The starting design is a 114-residue nanobody against the heme-binding protein of Rhodoplanes sp. Z2-YC6860.

Target sequence: MKDCIMRSSSTAAAYLIATVALLQPAHAEPPQGVVMVRDLSLQLAKQIAQAALDHCRAQNFKVGVSVVDRGAHVLISIRDDGTAHHVIELAERKAYTARIFRQTTGQFVDRIISNPRSQGLKDTKGVLASLGGVPIKVGDDTIGSVGVSGAPGGQNDEDCAAAGVAKVADQLK

Starting design: QVQLVESGGGLVQAGGSLRLSCAASGSISSNSIMGWYRQAPGKQRELVAAIINGRVIYYADSVKGRFTLSRDNAKNTVYLQMNSLKPEDTAVYYCNVNLSPDYWGQGTQVTVSS

Predicted complex (target, then binder):
Amino acid sequence: MKDCIMRSSSTAAAYLIATVALLQPAHAEPPQGVVMVRDLSLQLAKQIAQAALDHCRAQNFKVGVSVVDRGAHVLISIRDDGTAHHVIELAERKAYTARIFRQTTGQFVDRIISNPRSQGLKDTKGVLASLGGVPIKVGDDTIGSVGVSGAPGGQNDEDCAAAGVAKVADQLK
Amino acid sequence: QVQLVESGGGLVQAGGSLRLSCAASGSISSNSIMGWYRQAPGKQRELVAAIINGRVIYYADSVKGRFTLSRDNAKNTVYLQMNSLKPEDTAVYYCNVNLSPDYWGQGTQVTVSS
């Protein structure tokens, strides 16, 4: 007679445990042989490049702009009429730097100045410790970057790069 | 790590003004991009304004001429002065650093009544 009551209580507890397990089936993921990452599209890269160029033009600055993807591969480079032939190389290196270090090149320069032990980072191949590079982010995920060169002073270059990203900020998902 | 605290929201009648503040703590470079986003009910978040190193580099078309973004470097604070407010400005307003739209604080509610 005592066994029926204990079985009823144990059955109710086991029922609740089984119900919770059935309501929360964690789907087992197979071992991952590949990863999925967000990457910058050419469609957005074109808009970023044009918006950066337009921001500089509004201030009568003639610049080169380079936009790179997650892998730091160039998606687009454009340069304004009459700019020096080096502006594209410099813009690409600023974009590369912002992509690799996941910060504006202004922030990177500040890091180098304030931390003498970080000085060797500027010796990384393809890096340029000069203002004008801005990363393109979705949360903590850096999916590309933009670099600008040719304005008077690197701060003006970086303003134009930042304006390029701001133009498409609502589309970064 | 940077922490952002938004304030200055409230209820206001159409045509009124509000001033939003975002105080930043932690390590912030003057070369950081700071901005304001907003999200109205049932709408996606949108960038409203952005500033780098004391220079405004973006205003949304819907707010140009009505909103003014400024930065006080001594207080490590950005301000959004919102004038001539309209009911369509009703939203939660979020401060942001480096245009990184996945990291949001609590925000500050702005409600504009007709």

Every structure and outcome here is a computational prediction, not a measurement. Numbering is sequential along each chain, without an antibody scheme.

The binder sits across a target helix, with Ile33, Leu47, Ile57, Tyr58 and Leu99 covering a nonpolar face formed by target Ala162, Ala163, Val165, Ala166 and Ala169. On one side, CDR2 Arg55 forms a salt bridge with target Asp159. On the other, CDR3 hydrogen-bonds to the target loop at Gly139 and Asp140. CDR1 reaches target Gln107 and Asp110.

## Variant 1

With N31G in CDR1 and I57V in CDR2, the variant outperforms the starting design in silico. Gly31 gives up hydrogen bonds to target Gly106 and Asp110. Val57 no longer reaches target His55 but still rests on target Asp159, Ala162 and Ala163. These lost contacts do not explain the gain, and neither substitution is tested alone. Both carry forward into the current lead.

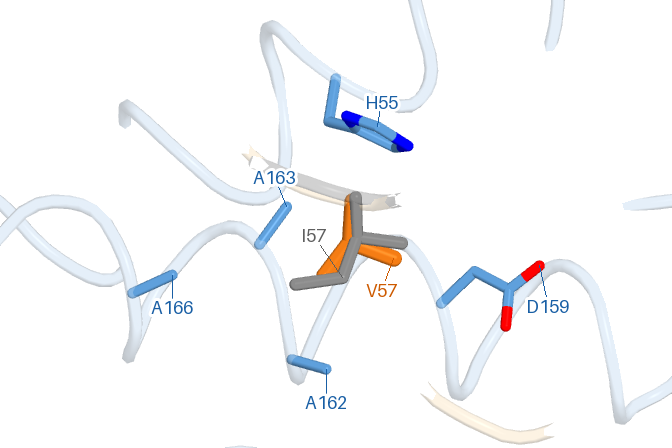
I57V beside target His55, Asp159, Ala162 and Ala163, with the old side chain gray, the new one orange and target residues blue. Throughout, dashed lines are the polar contacts of just the one model drawn; the discussion ignores those that don't recur across predictions.

## Variant 2

Combining I52L in CDR2 with L99F and D102R in CDR3 underperforms the current lead in silico. The pose shifts: Leu52 leaves the helix for target Thr104 and Val134, and Phe99 trades target Val165 for Ala169 and Leu172. Arg102 loses the salt bridge to target Arg38 and finds no lasting partner. Added bulk and charge reversal may both contribute.

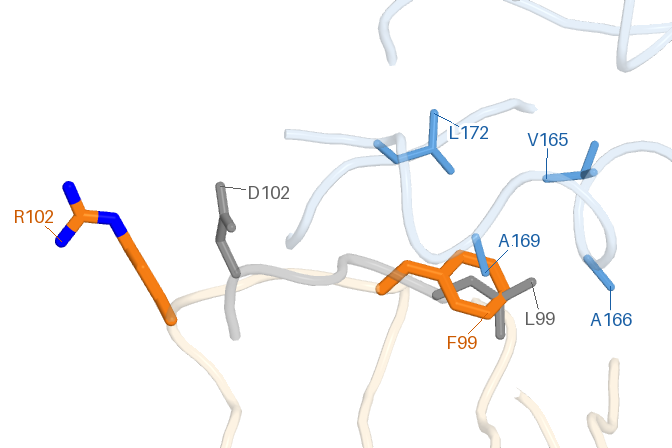
L99F and D102R, with target Val165, Ala166, Ala169 and Leu172.

## Variant 3

R55H in CDR2, with S100N and D102H in CDR3, outperforms the current lead by a wide margin in silico. Binder His55 replaces the salt bridge to target Asp159 with a hydrogen bond and lies against target Gln155. Asn100 keeps serine's hydrogen bond to the target Gly139 backbone and adds packing along Lys137 to Gly139. His102 exchanges the salt bridge to target Arg38 for contact with Val138 and a bond to that same backbone.

A closer fit along this strand and loop plausibly helps, though the credit cannot be divided. All three substitutions join the current lead.

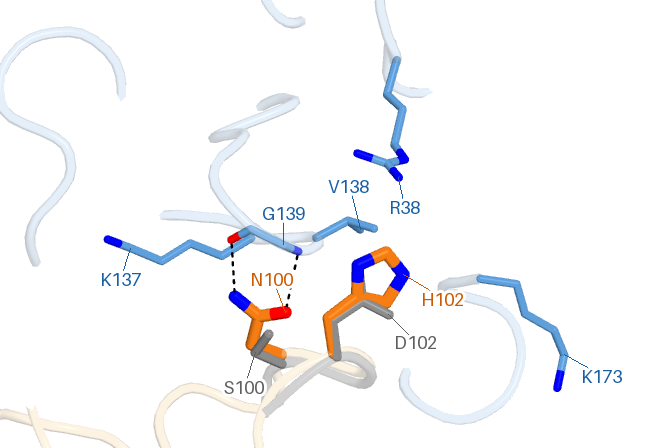
S100N and D102H, with target Arg38, Lys137, Val138 and Gly139.

## Variant 4

The CDR2 substitutions I52T, V57T and Y58N together fall far below the current lead in silico. No reliable pose emerges. In the lead, these positions cover target Ala162, Ala163 and Ala166. Polar replacements probably suit that patch poorly, since alanine side chains offer no hydrogen-bond partners.

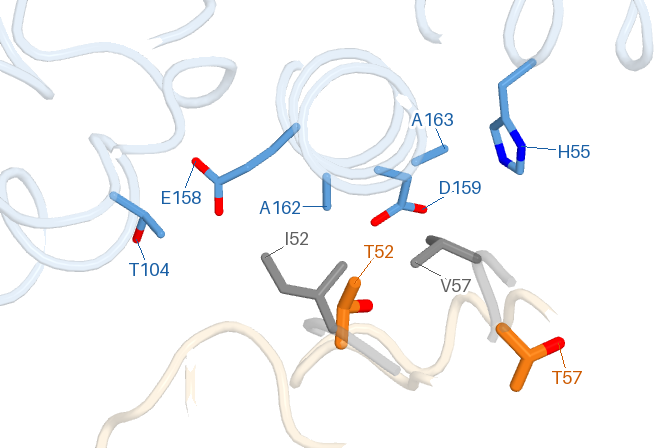
I52T and V57T, overlaid near target Asp159, Ala162 and Ala163.

## Variant 5

Carrying G31A, V57L and Y103M, this variant underperforms heavily in silico. Its placement is uncertain. Methionine cannot reproduce the hydrogen bond from Tyr103 to target Asp140, and leucine may fit the helix less well than beta-branched valine or isoleucine.

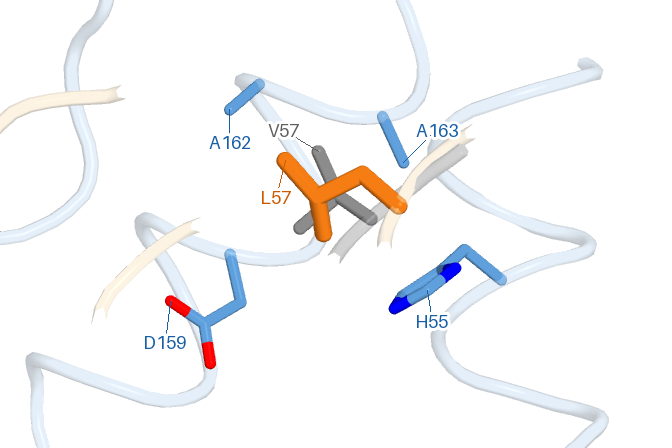
V57L, with target His55, Asp159, Ala162 and Ala163.

## Variant 6

Pairing Y58L with N100L brings a large drop in silico. The model cannot place the binder with confidence. The pair removes the aromatic ring over target Ala166 and the amide beside target Gly139, and either loss could matter.

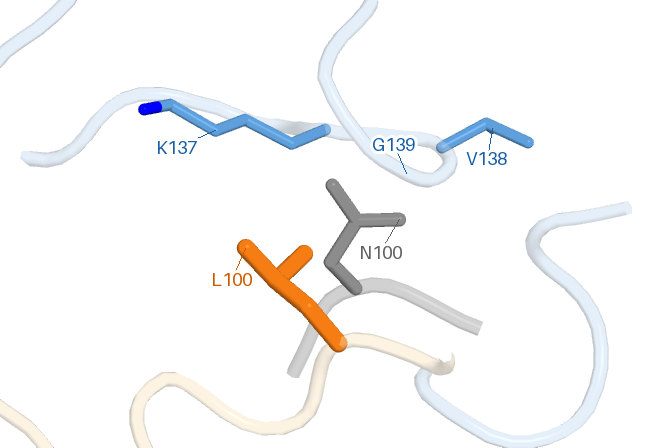
N100L, with target Lys137, Val138 and Gly139.

## Variant 7

G31R, Y58R and P101R put an arginine in each CDR, and the variant greatly underperforms in silico. The binder adopts a different pose. Arg58 leaves target Ala166 to pair with Asp110, Arg31 pairs with target Asp123, and Arg101 loses proline's contacts with target Val138 and Leu172. The new salt bridges apparently cannot make up for the original nonpolar fit.

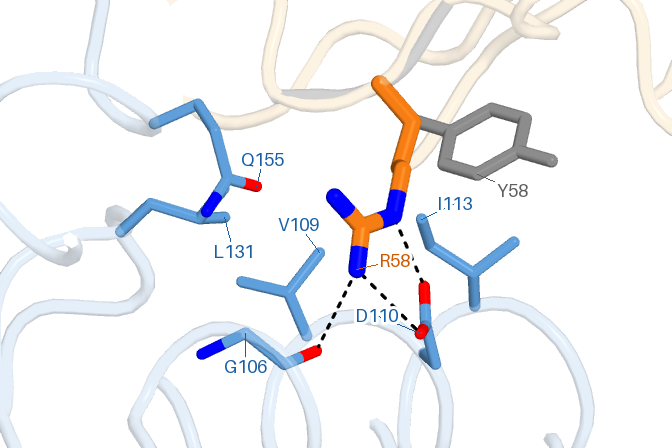
Y58R, overlaid near target Gly106, Asp110, Ile113 and Leu131.

## Variant 8

I33E plus L99Q trails the current lead badly in silico. Ile33 and Leu99 cover target Ala162, Val165 and Ala166 in the lead. Here the binder reorients, with Glu33 forming a salt bridge to target Lys137 and Gln99 only grazing target Gln103 and Gln107. The cost of burying polar groups against the helix is a likely cause.

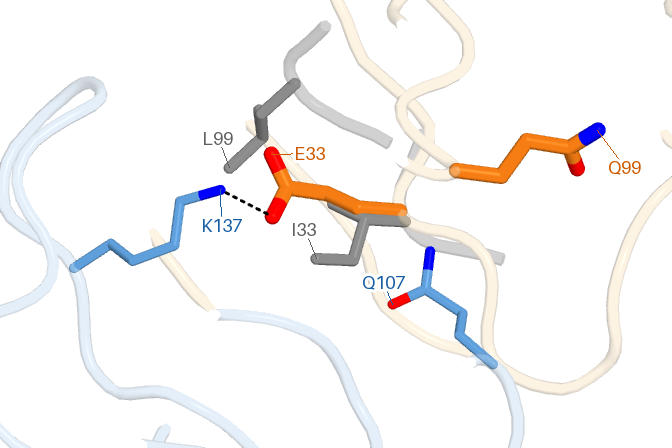
I33E and L99Q, overlaid near target Gln107 and Lys137.

## Variant 9

With G31N, V57W and H102G, the design underperforms sharply in silico. No dependable pose is found. Asn31 merely restores the starting residue, whereas tryptophan may be too large for valine's place against target Ala162 and Ala163. Gly102 also removes a side chain beside target Val138 and could loosen CDR3.

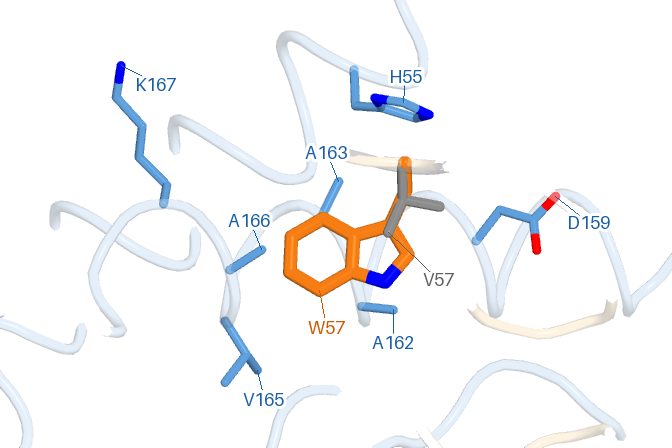
V57W, overlaid near target His55, Asp159, Ala162 and Ala163.

## Variant 10

S32R, N98H and N100G leave the variant far behind the current lead in silico. Its pose is unresolved. In the lead, Ser32 hydrogen-bonds to target Gln107, Asn98 brushes target Lys137, and Asn100 follows the target strand to Gly139. Disrupting either the CDR1 or the CDR3 contacts could be responsible.

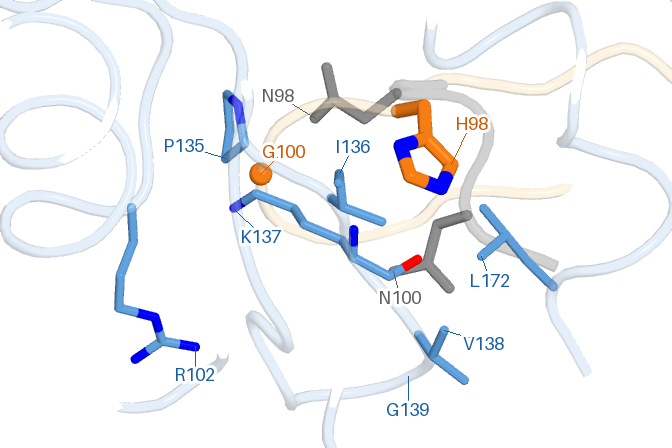
N98H and N100G, overlaid near target Lys137, Val138 and Gly139.

## Variant 11

The S29H and N100Y pair underperforms by a large margin in silico. His29 keeps serine's contact with target Gln107. Tyr100 still meets target Lys137 and Gly139 but loses Val138 and the backbone hydrogen bond, while neighbouring Pro101 comes away from target Val138 and Leu172. This suggests that the bulky ring unseats CDR3, although it is not tested alone.

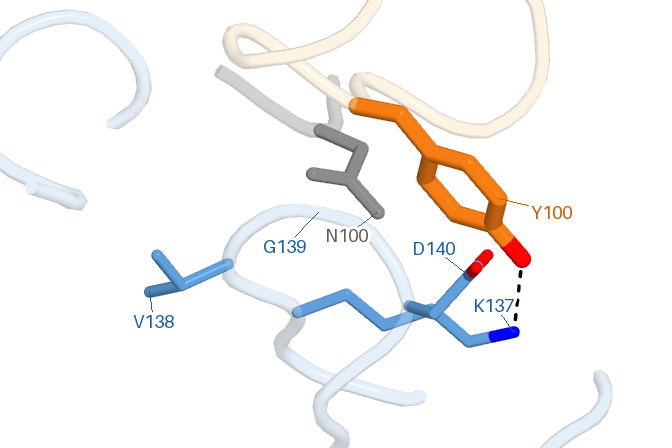
N100Y, with target Lys137, Val138, Gly139 and Asp140.

## Variant 12

Introducing S32P, Y58R and P101K causes a steep decline in silico. Pro32 loses the hydrogen bond to target Gln107, and Lys101 leaves target Val138 and Leu172. As in variant 7, the binder takes another pose, with Arg58 paired to target Asp110. The positive charges both variants place at binder positions 58 and 101 may drive this relocation.

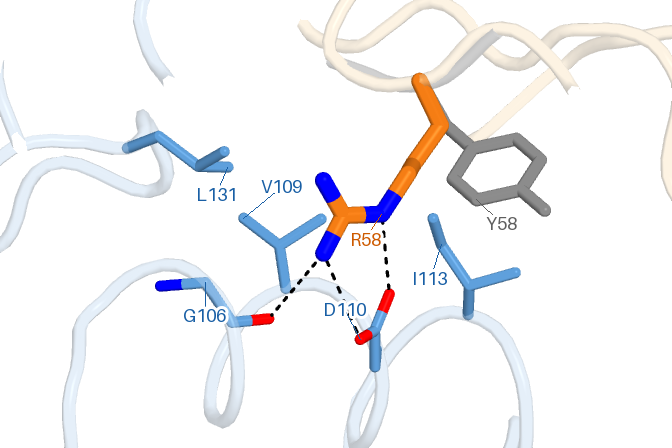
Y58R, overlaid near target Gly106, Val109, Asp110 and Ile113.

## Variant 13

Together, S29T, G31Q and P101D strongly underperform the current lead in silico. Gln31 gains hydrogen bonds to target Thr104, Gln107 and Asp110, while Thr29 only skims Gln107. In the shifted pose, Asp101 lacks proline's nonpolar contacts and sits near target Asp140. That loss and the charge repulsion may outweigh the new bonds.

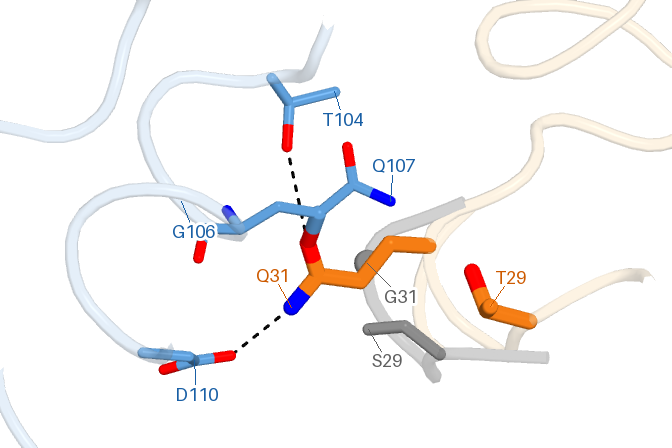
S29T and G31Q, with target Thr104, Gly106, Gln107 and Asp110.

## Variant 14

A variant bearing H55L, Y58D and L99F fares far worse than the current lead in silico. It has no trustworthy pose. Leucine cannot supply histidine's hydrogen bond to target Asp159, Asp58 would bring a charge to target Ala166, and Phe99 may crowd the helix. Their effects cannot be separated.

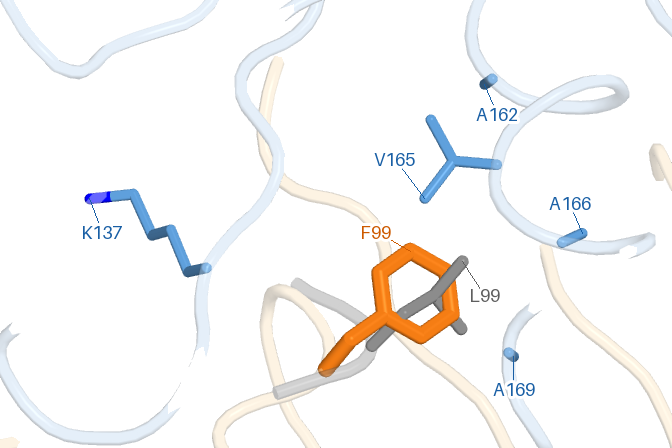
L99F, overlaid near target Ala162, Val165, Ala166 and Ala169.

## Variant 15

Y58D, H102N and Y103H combine to underperform severely in silico. Asp58 loses target Ala166, and neither Asn102 nor His103 holds the target loop at Gly139 and Asp140. The pose shifts, and framework Leu47 parts from target Ala169 and Asp170. The substitutions appear to disturb the helix and loop contacts at once.

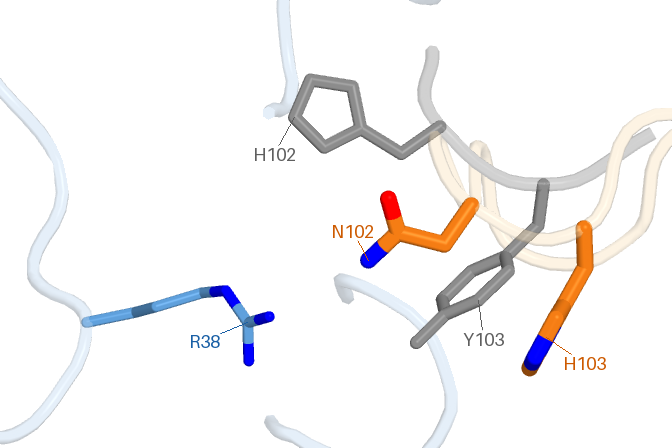
H102N and Y103H, overlaid with target Arg38.

## Variant 16

Y58S with N100I lands far short of the current lead in silico. Ser58 no longer covers target Ala166. Ile100 makes only glancing contact with target Lys137 and Gly139, without the backbone hydrogen bond, and binder Pro101 loses target Val138. Serine is probably too small for its site, and isoleucine too nonpolar for its own.

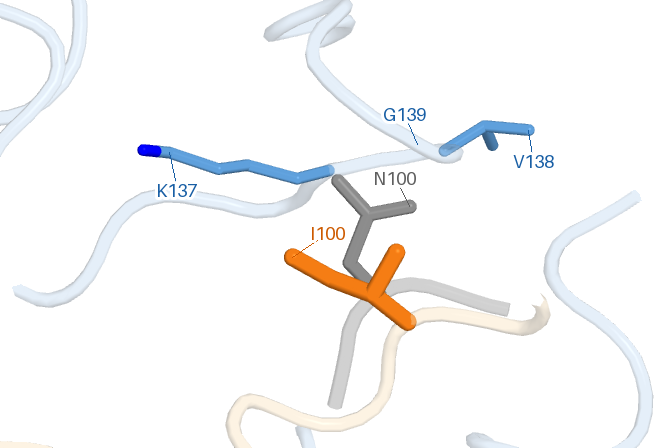
N100I, with target Lys137, Val138 and Gly139.

## What the predictions favor

Variant 3 is the best design overall and far outperforms the start in silico. It carries N31G, R55H, I57V, S100N and D102H.

Final design: QVQLVESGGGLVQAGGSLRLSCAASGSISSGSIMGWYRQAPGKQRELVAAIINGHVVYYADSVKGRFTLSRDNAKNTVYLQMNSLKPEDTAVYYCNVNLNPHYWGQGTQVTVSS

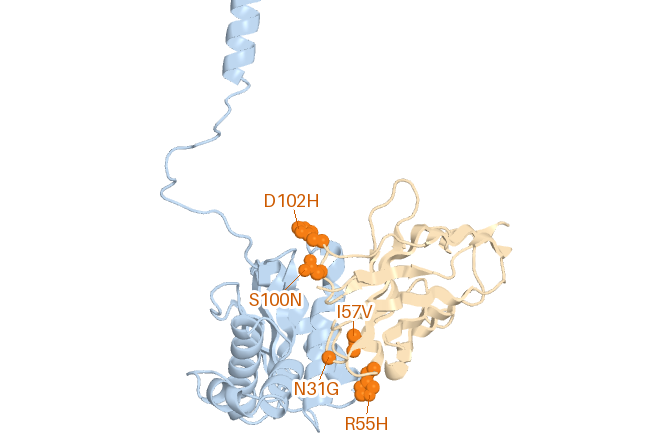
The final complex, with the target pale blue, the binder pale orange and side chains that differ from the start as orange spheres.

Its confidently modelled interface favors nonpolar cover for the target's alanine-rich helix, supplied by binder Ile33, Leu47, Ile52, Val57, Tyr58 and Leu99. Polar groups belong at the edges, where binder Ser32, Asn53 and His55 hydrogen-bond to target Gln107, Glu158 and Asp159, respectively. In CDR3, the predictions favor a small polar residue at 100 and histidine at 102, both bonding to the target Gly139 backbone, with Pro101 against target Val138 and Leu172 and Tyr103 bonding to target Asp140.

Because substitutions always come in groups, individual preferences remain inferences. The predictions disfavor charged, small polar or oversized replacements over the helix, glycine or large hydrophobic residues at binder position 100, charge at 101, and new polar contacts gained at the expense of the fit across helix and loop.